Client: The target is a putative leucine-rich repeat domain, L domain-containing protein from the core genistoids.

Target sequence: MSETNFQLPNECWELVFTFLNHQNHNLKPLSLVSKQFLFITNNLQSSLTISDQTLPHLPLLFSRFPKLQSLTLTRFSGDLHALLNQISQSSLSINSLHIRSCTTISADGFRVFGKKMKTLKSLTCSSVDSPTVSDLLLISECLPFLEELEIGSFRLKYSNKRRLI

Starting binder: RRRRKRRRRRIRRKFEKRIKKLLEKAQKEANEVLDEKAKEKGKEPVKIDLEYDFDKVKIENEDDLNSEVADLEELLAALLKKLR

Predicted structure:
């Protein structure tokens, strides 16, 4: 008699869970089965939405979900510069940042963030009340590996991964 | 009624046509500048694509249309100035 299904290597379970995740199955019930399954499902979490309510818990959330690729900021009234600095000091390597309800753009915040988060390929800012053109161009300068920049309805994409702007 | 829906559809199509024309012109000019700079440096040119997400904007009247077009024109003019 064998219990081999529960003794499979993590890599095998990751393939199964990745397939289920692609089919939009909820992985939460699997995370409750064992420490092994919790570890695997945490490593499959690719996105996190941050709000004022989640801010006190960010260090825990970043350690729990080490493979995050995308962060979305929503209903955020705090200091964007401080948040960008906190993300840049984490061990995360995100490729996408979505900022909703952005009222100000911090050039210095993005400059520090861009030096630390060279993996960032996409930045989206929605509901920007009065972005200046200089703010948009400065952000693109601070994030030299960025492949997509979207502010409001406008989007700029590069056909070559090398930055010229 | 149906007249309001027809009028909104007409304004929407006018808006989309004007935005696409602005983007096409600005993209052509920007890539020409980038081609010239790449030739001066002996490098392969980089191309850019300019896009507009029409689903993110609600255009209900001519004033909405004119305001969004003016904002985009200002942004595109500044982009071209920076590239030069």
């Amino acid at each position: 008699m064998s219990e081999t299904n529960f003794q499979l290597p993590n890599e095998c379970w990751e393939l199964v869970f990745t397939f289920l995740n692609h089919q939009n199955h909820n992985l939460k019930p699997l995370s409750l089965v064992s420490k092994q399954f919790l570890f695997i499902t945490n490593n499959l979490q690719s996105s996190l939405t941050i709000s004022d309510q989640t801010l006190p818990h960010l260090p825990l959330l970043f350690s729990r979900f080490p493979k995050l690729q995308s962060l979305t900021l929503t209903r955020f009234s705090g200091d964007l510069h401080a948040l960008l600095n906190q993300i840049s000091q984490s061990s995360l390597s995100i490729n996408s940042l979505h900022i909703r309800s952005c009222t100000t753009i911090s050039a210095d915040g993005f400059r520090v963030f861009g030096k630390k988060m060279k993996t960032l390929k996409s930045l989206t800012c929605s509901s920007v009340d009065s972005p200046t053109v200089s703010d948009l161009l400065l952000i693109s300068e601070c994030l030299p590996f960025l492949e997509e920049l979207e502010i409001g309805s406008f989007r700029l994409k590069y056909s070559n991964k090398r930055r010229l702007i | 009624r149906r007249r309001r829906k027809r009028r909104r559809r007409r304004i929407r199509r006018k808006f989309e046509k004007r935005i696409k024309k602005l983007l096409e012109k600005a993209q052509k000019e920007a890539n020409e500048v980038l081609d010239e700079k790449a030739k001066e440096k002996g490098k392969e040119p980089v191309k850019i694509d300019l896009e507009y997400d029409f689903d993110k904007v609600k255009i209900e009247n001519e004033d909405d249309l004119n305001s969004e077009v003016a904002d985009l024109e200002e942004l595109l003019a500044a982009l071209l100035k920076k590239l030069r």

Consultant: All the structures and outcomes here are computed predictions about the binding interface, and none is measured.

Client: The first trial is D49T in the binder. What happens?

Consultant: Predicted affinity is higher. Asp49 lies in the binder's strand and forms a backbone hydrogen bond with the target's Lys157, which threonine keeps. The contacts don't explain the gain, though threonine's branched side chain generally suits a strand better than aspartate does. D49T is carried forward into the current lead.

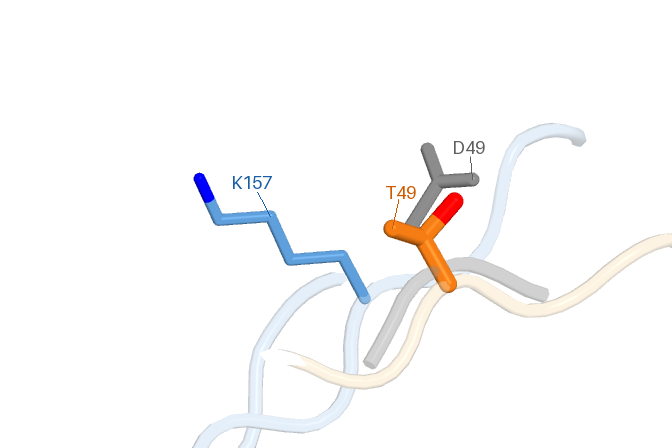
D49T beside the target's Lys157, with the old side chain in gray, the new one in orange and target residues in blue. The close-ups each come from a single predicted structure, whose polar contacts are dashed; the text counts only contacts that most of the models share.

Client: What about L75F/L79I?

Consultant: The binder is much less likely to bind, by the model. In its second helix, Leu75 rests against the target's Phe154 and Leu79 against the target's Leu156. The variant has no reliable placement. A bulkier ring or a branch near the backbone could spoil that fit, but the two changes can't be separated.

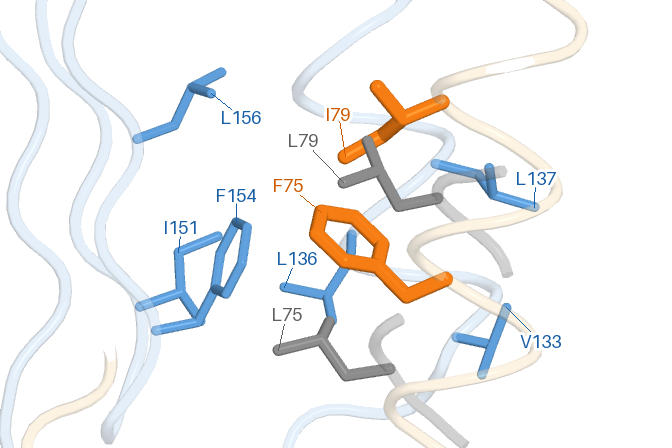
L75F/L79I with the target's Val133, Leu136, Phe154 and Leu156.

Client: And A78S, in the same helix?

Consultant: The predicted effect is negative. The binder's Ala78 touches the target's Val133, whereas serine touches the target's Leu137 instead. Both neighbors are hydrophobic, so a hydroxyl is probably a poorer match than alanine's methyl group. Alanine stays.

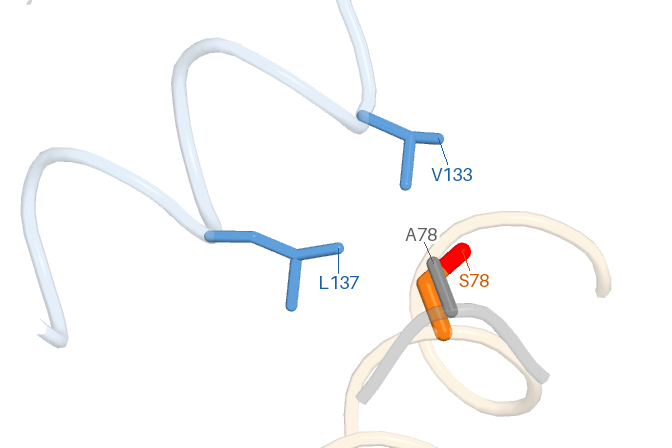
A78S near the target's Val133 and Leu137.

Client: How does L76V/L79K fare?

Consultant: Predicted affinity is far lower. The binder's Leu76 and Leu79 cover the target's Phe154 and Leu156, respectively, and without them the model cannot settle on a bound arrangement. Valine has a shorter reach, and lysine brings a charge to a nonpolar patch. Either could be responsible.

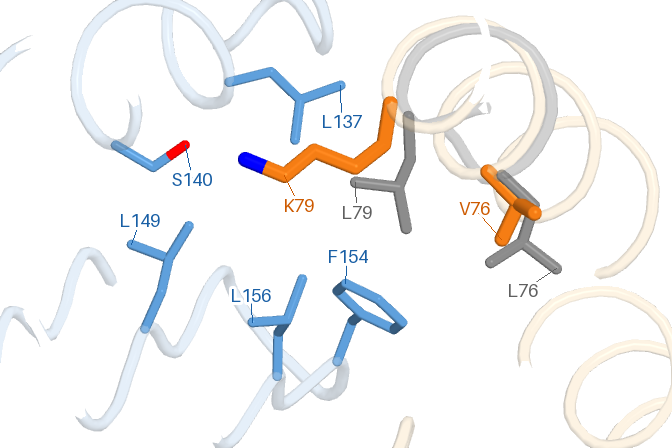
L76V/L79K laid onto the earlier design's pose, with the target's Phe154 and Leu156.

Client: What does Y52Q/A78F do?

Consultant: It makes the binder less likely to bind, by the model. Tyr52, in the binder's strand, lies against the target's Ser153, while Ala78 meets the target's Val133. The variant's position is uncertain, so I can't describe new contacts. Losing one aromatic ring may cost surface contact, and adding another in place of alanine may cause crowding.

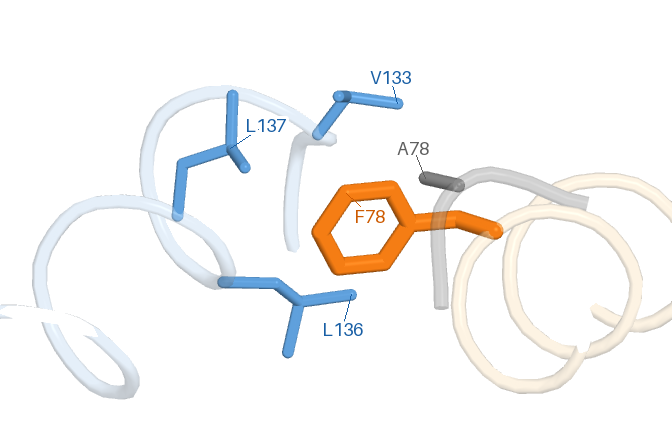
A78F near the target's Val133, Leu136 and Leu137.

Client: What about L50N on its own?

Consultant: The predicted effect is strongly negative. Leu50 reaches from the binder's strand to the target's Phe154 and Leu156, the same pair the helix touches. With asparagine, no dependable complex emerges. A polar amide seems a poor substitute for leucine on this greasy surface.

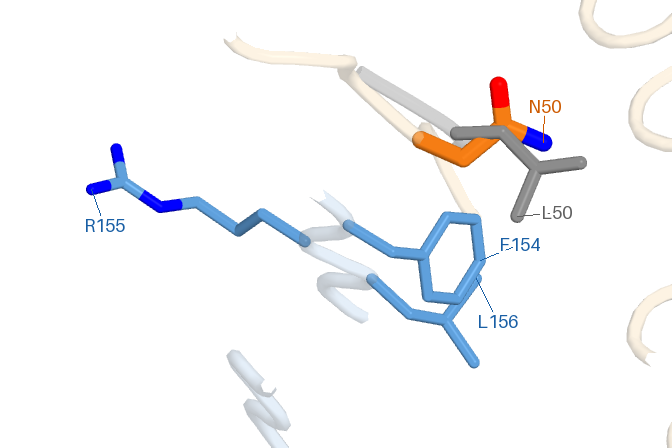
L50N beside the target's Phe154, Arg155 and Leu156.

Client: Next is K56H. How does it compare?

Consultant: Predicted affinity is much lower. From a binder loop, Lys56 forms a salt bridge with the target's Glu150, hydrogen-bonds to the backbone of its Gly152 and touches its Ser153. The histidine variant can't be placed with confidence. Histidine is shorter and mostly uncharged, so it probably can't supply those interactions.

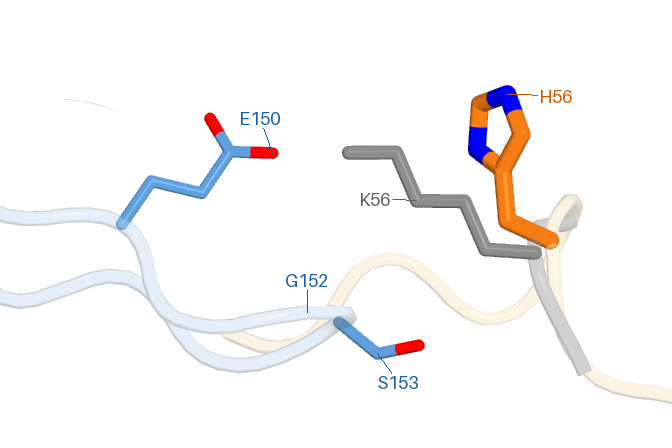
K56H laid onto the earlier design's pose, with the target's Glu150, Gly152 and Ser153.

Client: And L50I/E51Q?

Consultant: By the model, this variant is far less likely to bind. In the current lead, Leu50 contacts the target's Phe154 and Leu156, while Glu51 pairs with the backbone of the target's Arg155 and forms a salt bridge with its Lys157. No trustworthy pose remains. Isoleucine is hydrophobic but differently shaped, and glutamine removes a charge. This trial can't tell which matters.

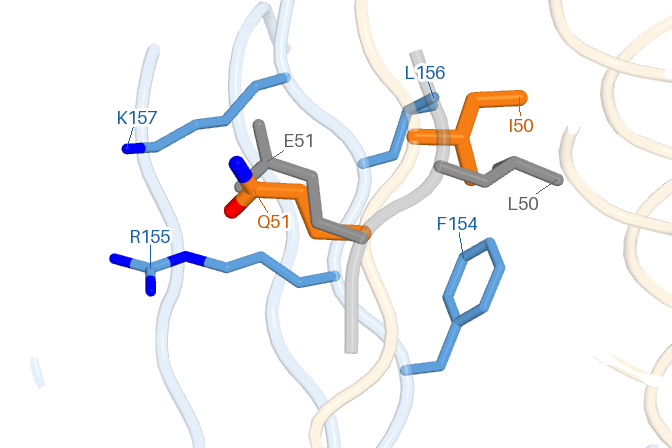
L50I/E51Q with the target's Phe154, Arg155, Leu156 and Lys157.

Client: What comes of K56N/A78I?

Consultant: A large negative predicted effect. The changes replace the binder's lysine at the target's Glu150 and Gly152, and its alanine at the target's Val133, leaving the docking uncertain. Like histidine, asparagine lacks lysine's reach and steady positive charge, although the larger isoleucine may also contribute.

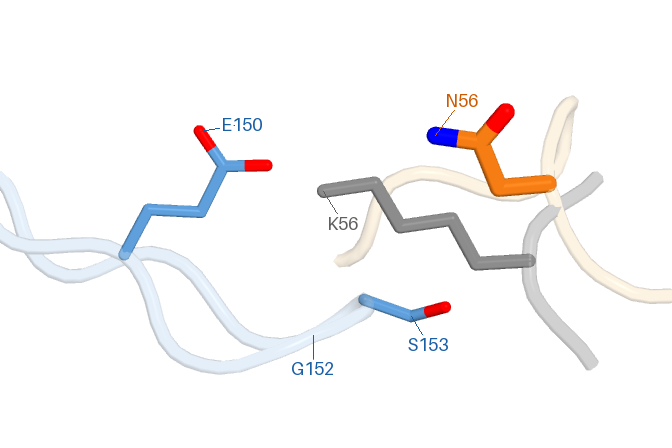
K56N near the target's Glu150, Gly152 and Ser153.

Client: What happens with K82L?

Consultant: Predicted affinity is much higher. Lys82, near the end of the binder's second helix, only grazes the target's Glu141. Leucine settles against the target's Leu136, Leu137 and Ser140. It seems to trade a marginal polar contact for useful hydrophobic burial. The current lead now carries D49T/K82L.

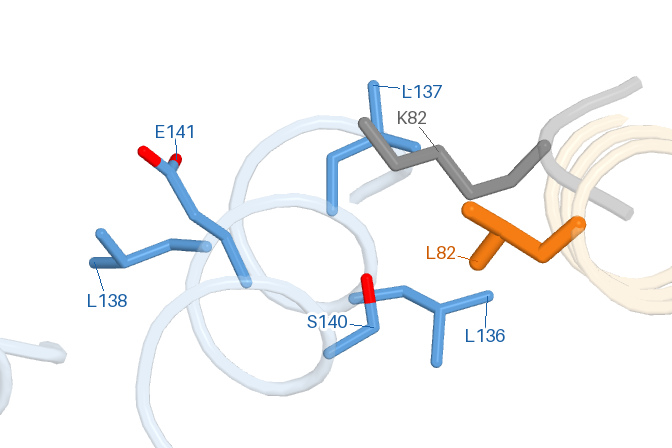
K82L with the target's Leu136, Leu137, Ser140 and Glu141.

Client: From there, what about L50R/L82M?

Consultant: That binder is much less likely to bind, by the model, and has no well-defined pose. Arginine puts a charge where Leu50 meets the target's Phe154 and Leu156. Methionine is nonpolar but more flexible than Leu82, which meets the target's Leu136, Leu137 and Ser140. The earlier L50N result makes me suspect position 50, but methionine isn't tested alone.

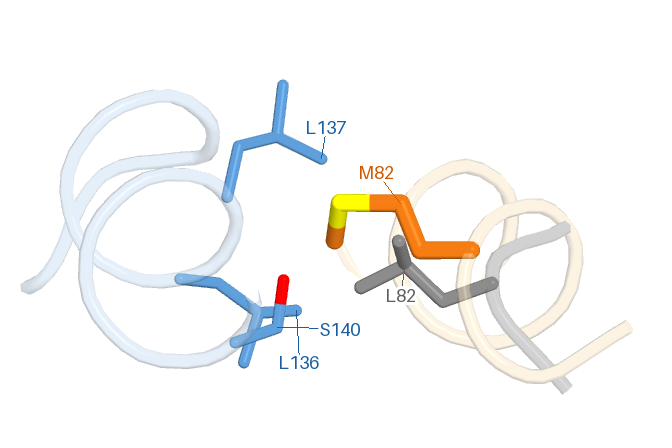
L82M laid onto the earlier design's pose, with the target's Leu136, Leu137 and Ser140.

Client: How does L75Y/L83S turn out?

Consultant: Predicted affinity is lower. The binder's Leu75 sits against the target's Pro131, Leu136 and Phe154, while tyrosine meets the target's Ser130. Leu83 only brushes the target's Tyr158, and serine makes no consistent contact.

The whole binder also shifts. Its Leu23 gains contact with the target's Phe154, and its Val33 and Leu34 with the target's Val133. Meanwhile, Ala78 leaves that valine, and Leu82 leaves the target's Leu136 and Leu137. The large ring may displace the helix, though the serine could play a part.

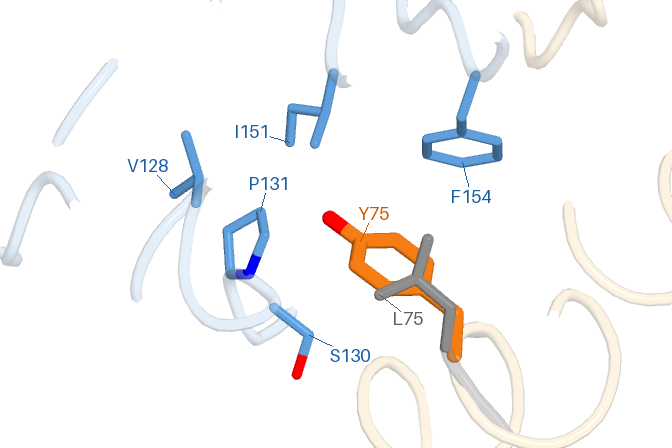
L75Y with the old binder laid onto the new pose, near the target's Ser130, Pro131 and Phe154.

Client: What does E51S do?

Consultant: Predicted affinity is essentially unchanged. The binder's Glu51 now forms its salt bridge with the target's Arg155. Serine loses that but keeps the backbone hydrogen bond to the same residue. Elsewhere, the binder's Leu23 gains contact with the target's Phe154, and its Asp53 loses side-on contact with the target's Ser153. The charge looks dispensable, which hints that isoleucine was the trouble in L50I/E51Q. The current lead keeps Glu51.

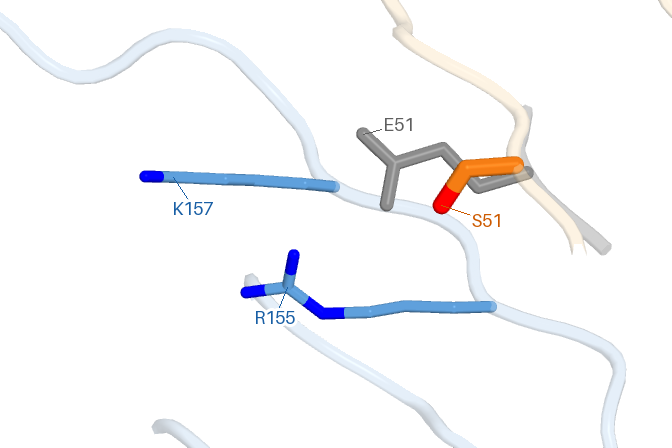
E51S beside the target's Arg155 and Lys157.

Client: And E68R/L75V?

Consultant: The predicted effect is positive. In the binder's second helix, Glu68 hardly reaches the target's Ser130, and arginine finds no steady partner. Valine trades Leu75's contacts with the target's Leu136 and Phe154 for its Thr132 and Val133, while keeping its Pro131. The binder's Asp53 also loses contact with the target's Ser153 and is no longer close to the like-charged Glu150 there.

A compact side chain at 75 may fit better, and less repulsion may help, but neither change can take the credit alone. Both join the current lead.

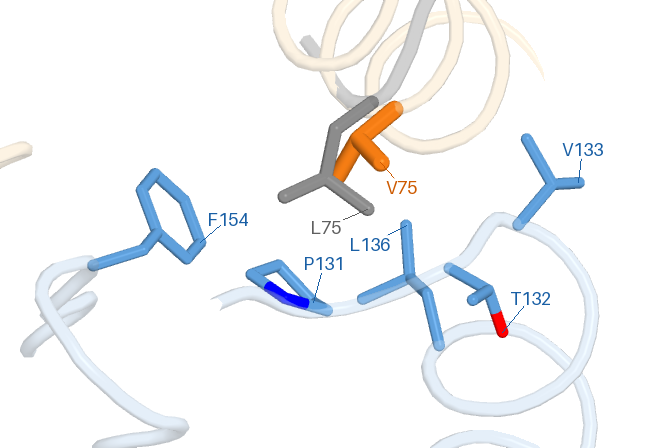
L75V with the target's Pro131, Thr132, Val133, Leu136 and Phe154.

Client: What about K47R/Y52N?

Consultant: Predicted affinity is far lower, and the model can't place the binder reliably. Lys47, in the binder's strand, hydrogen-bonds to the target's Ser159 through its backbone, which arginine could in principle also do. Asparagine removes the Tyr52 ring from the target's Ser153. That seems the likelier cause, especially given Y52Q/A78F, but neither trial isolates it.

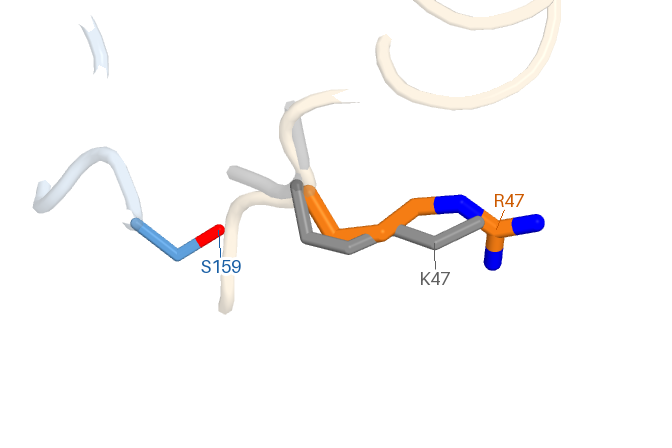
K47R laid onto the earlier design's pose, beside the target's Ser159.

Client: How does E51S fare in the current lead?

Consultant: The predicted effect is again neutral. Serine gives up the salt bridge to the target's Arg155 and preserves the backbone hydrogen bond. This supports the idea that the main chain matters more than the charge here. Glu51 stays.

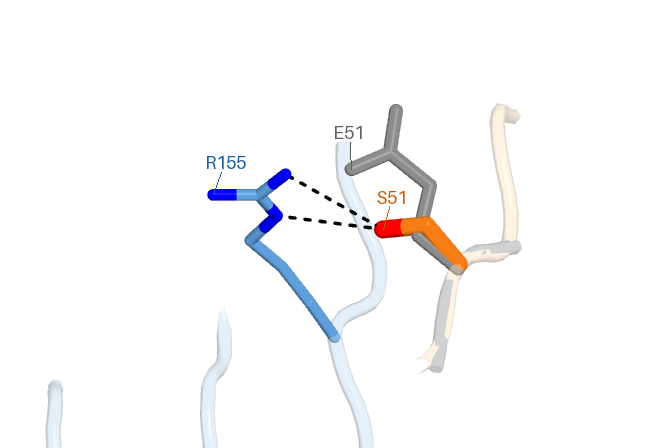
E51S beside the target's Arg155.

Client: And L79A?

Consultant: The model makes it much less likely to bind. The binder's Leu79 rests on the target's Leu156, whereas alanine just skims the target's Leu136. Two other contacts go: the binder's Ile48 with the target's Leu156, and its Leu82 with the target's Leu136. Leu79 appears to support the surrounding hydrophobic cluster. Its size and shape probably both count, since the variants with isoleucine or lysine here also fare badly, though each has a second change.

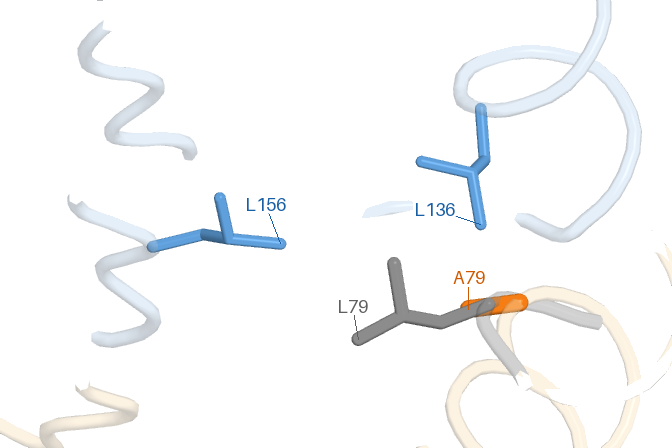
L79A near the target's Leu136 and Leu156.

Client: Which design is best overall?

Consultant: The one carrying D49T/E68R/L75V/K82L. Its predicted affinity is far higher than the starting binder's, and its interface is modelled with confidence.

Final binder: RRRRKRRRRRIRRKFEKRIKKLLEKAQKEANEVLDEKAKEKGKEPVKITLEYDFDKVKIENEDDLNSRVADLEEVLAALLKLLR

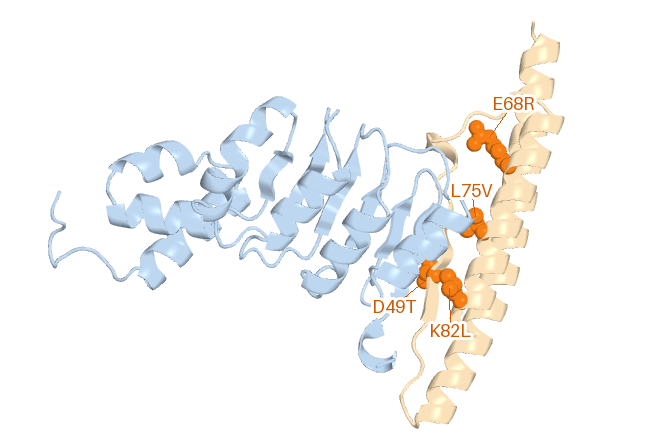
The whole final complex, with the target in pale blue, the binder in pale orange and side chains that differ from the start as orange spheres.

Client: So what does this target want from a binder?

Consultant: The predictions favor a strand that pairs with the target's, using the backbones of binder residues 47, 49, 51 and 53 against the target's Ser159, Lys157, Arg155 and Ser153. Threonine is preferred to aspartate at 49, and the charge at 51 is optional. Next to this, they favor the long, positive Lys56 facing the target's Glu150 and, less certainly, the ring of Tyr52.

They also favor hydrophobic cover for the target's Phe154 and Leu156, supplied by the binder's Ile48, Leu50, Leu72, Leu76 and Leu79, with the clearest evidence for leucine at 50 and 79. The binder's Leu82 extends that cover to the target's Leu136 and Leu137. Near the target's Val133, small nonpolar side chains seem to suit: Ala78 and Val75, the latter tested only together with Arg68.

The changes to avoid, by these predictions, are polar or charged side chains in the hydrophobic cluster, shrinking Leu79, replacing Lys56 with a shorter neutral residue and, more tentatively, bulky rings at 75 or 78.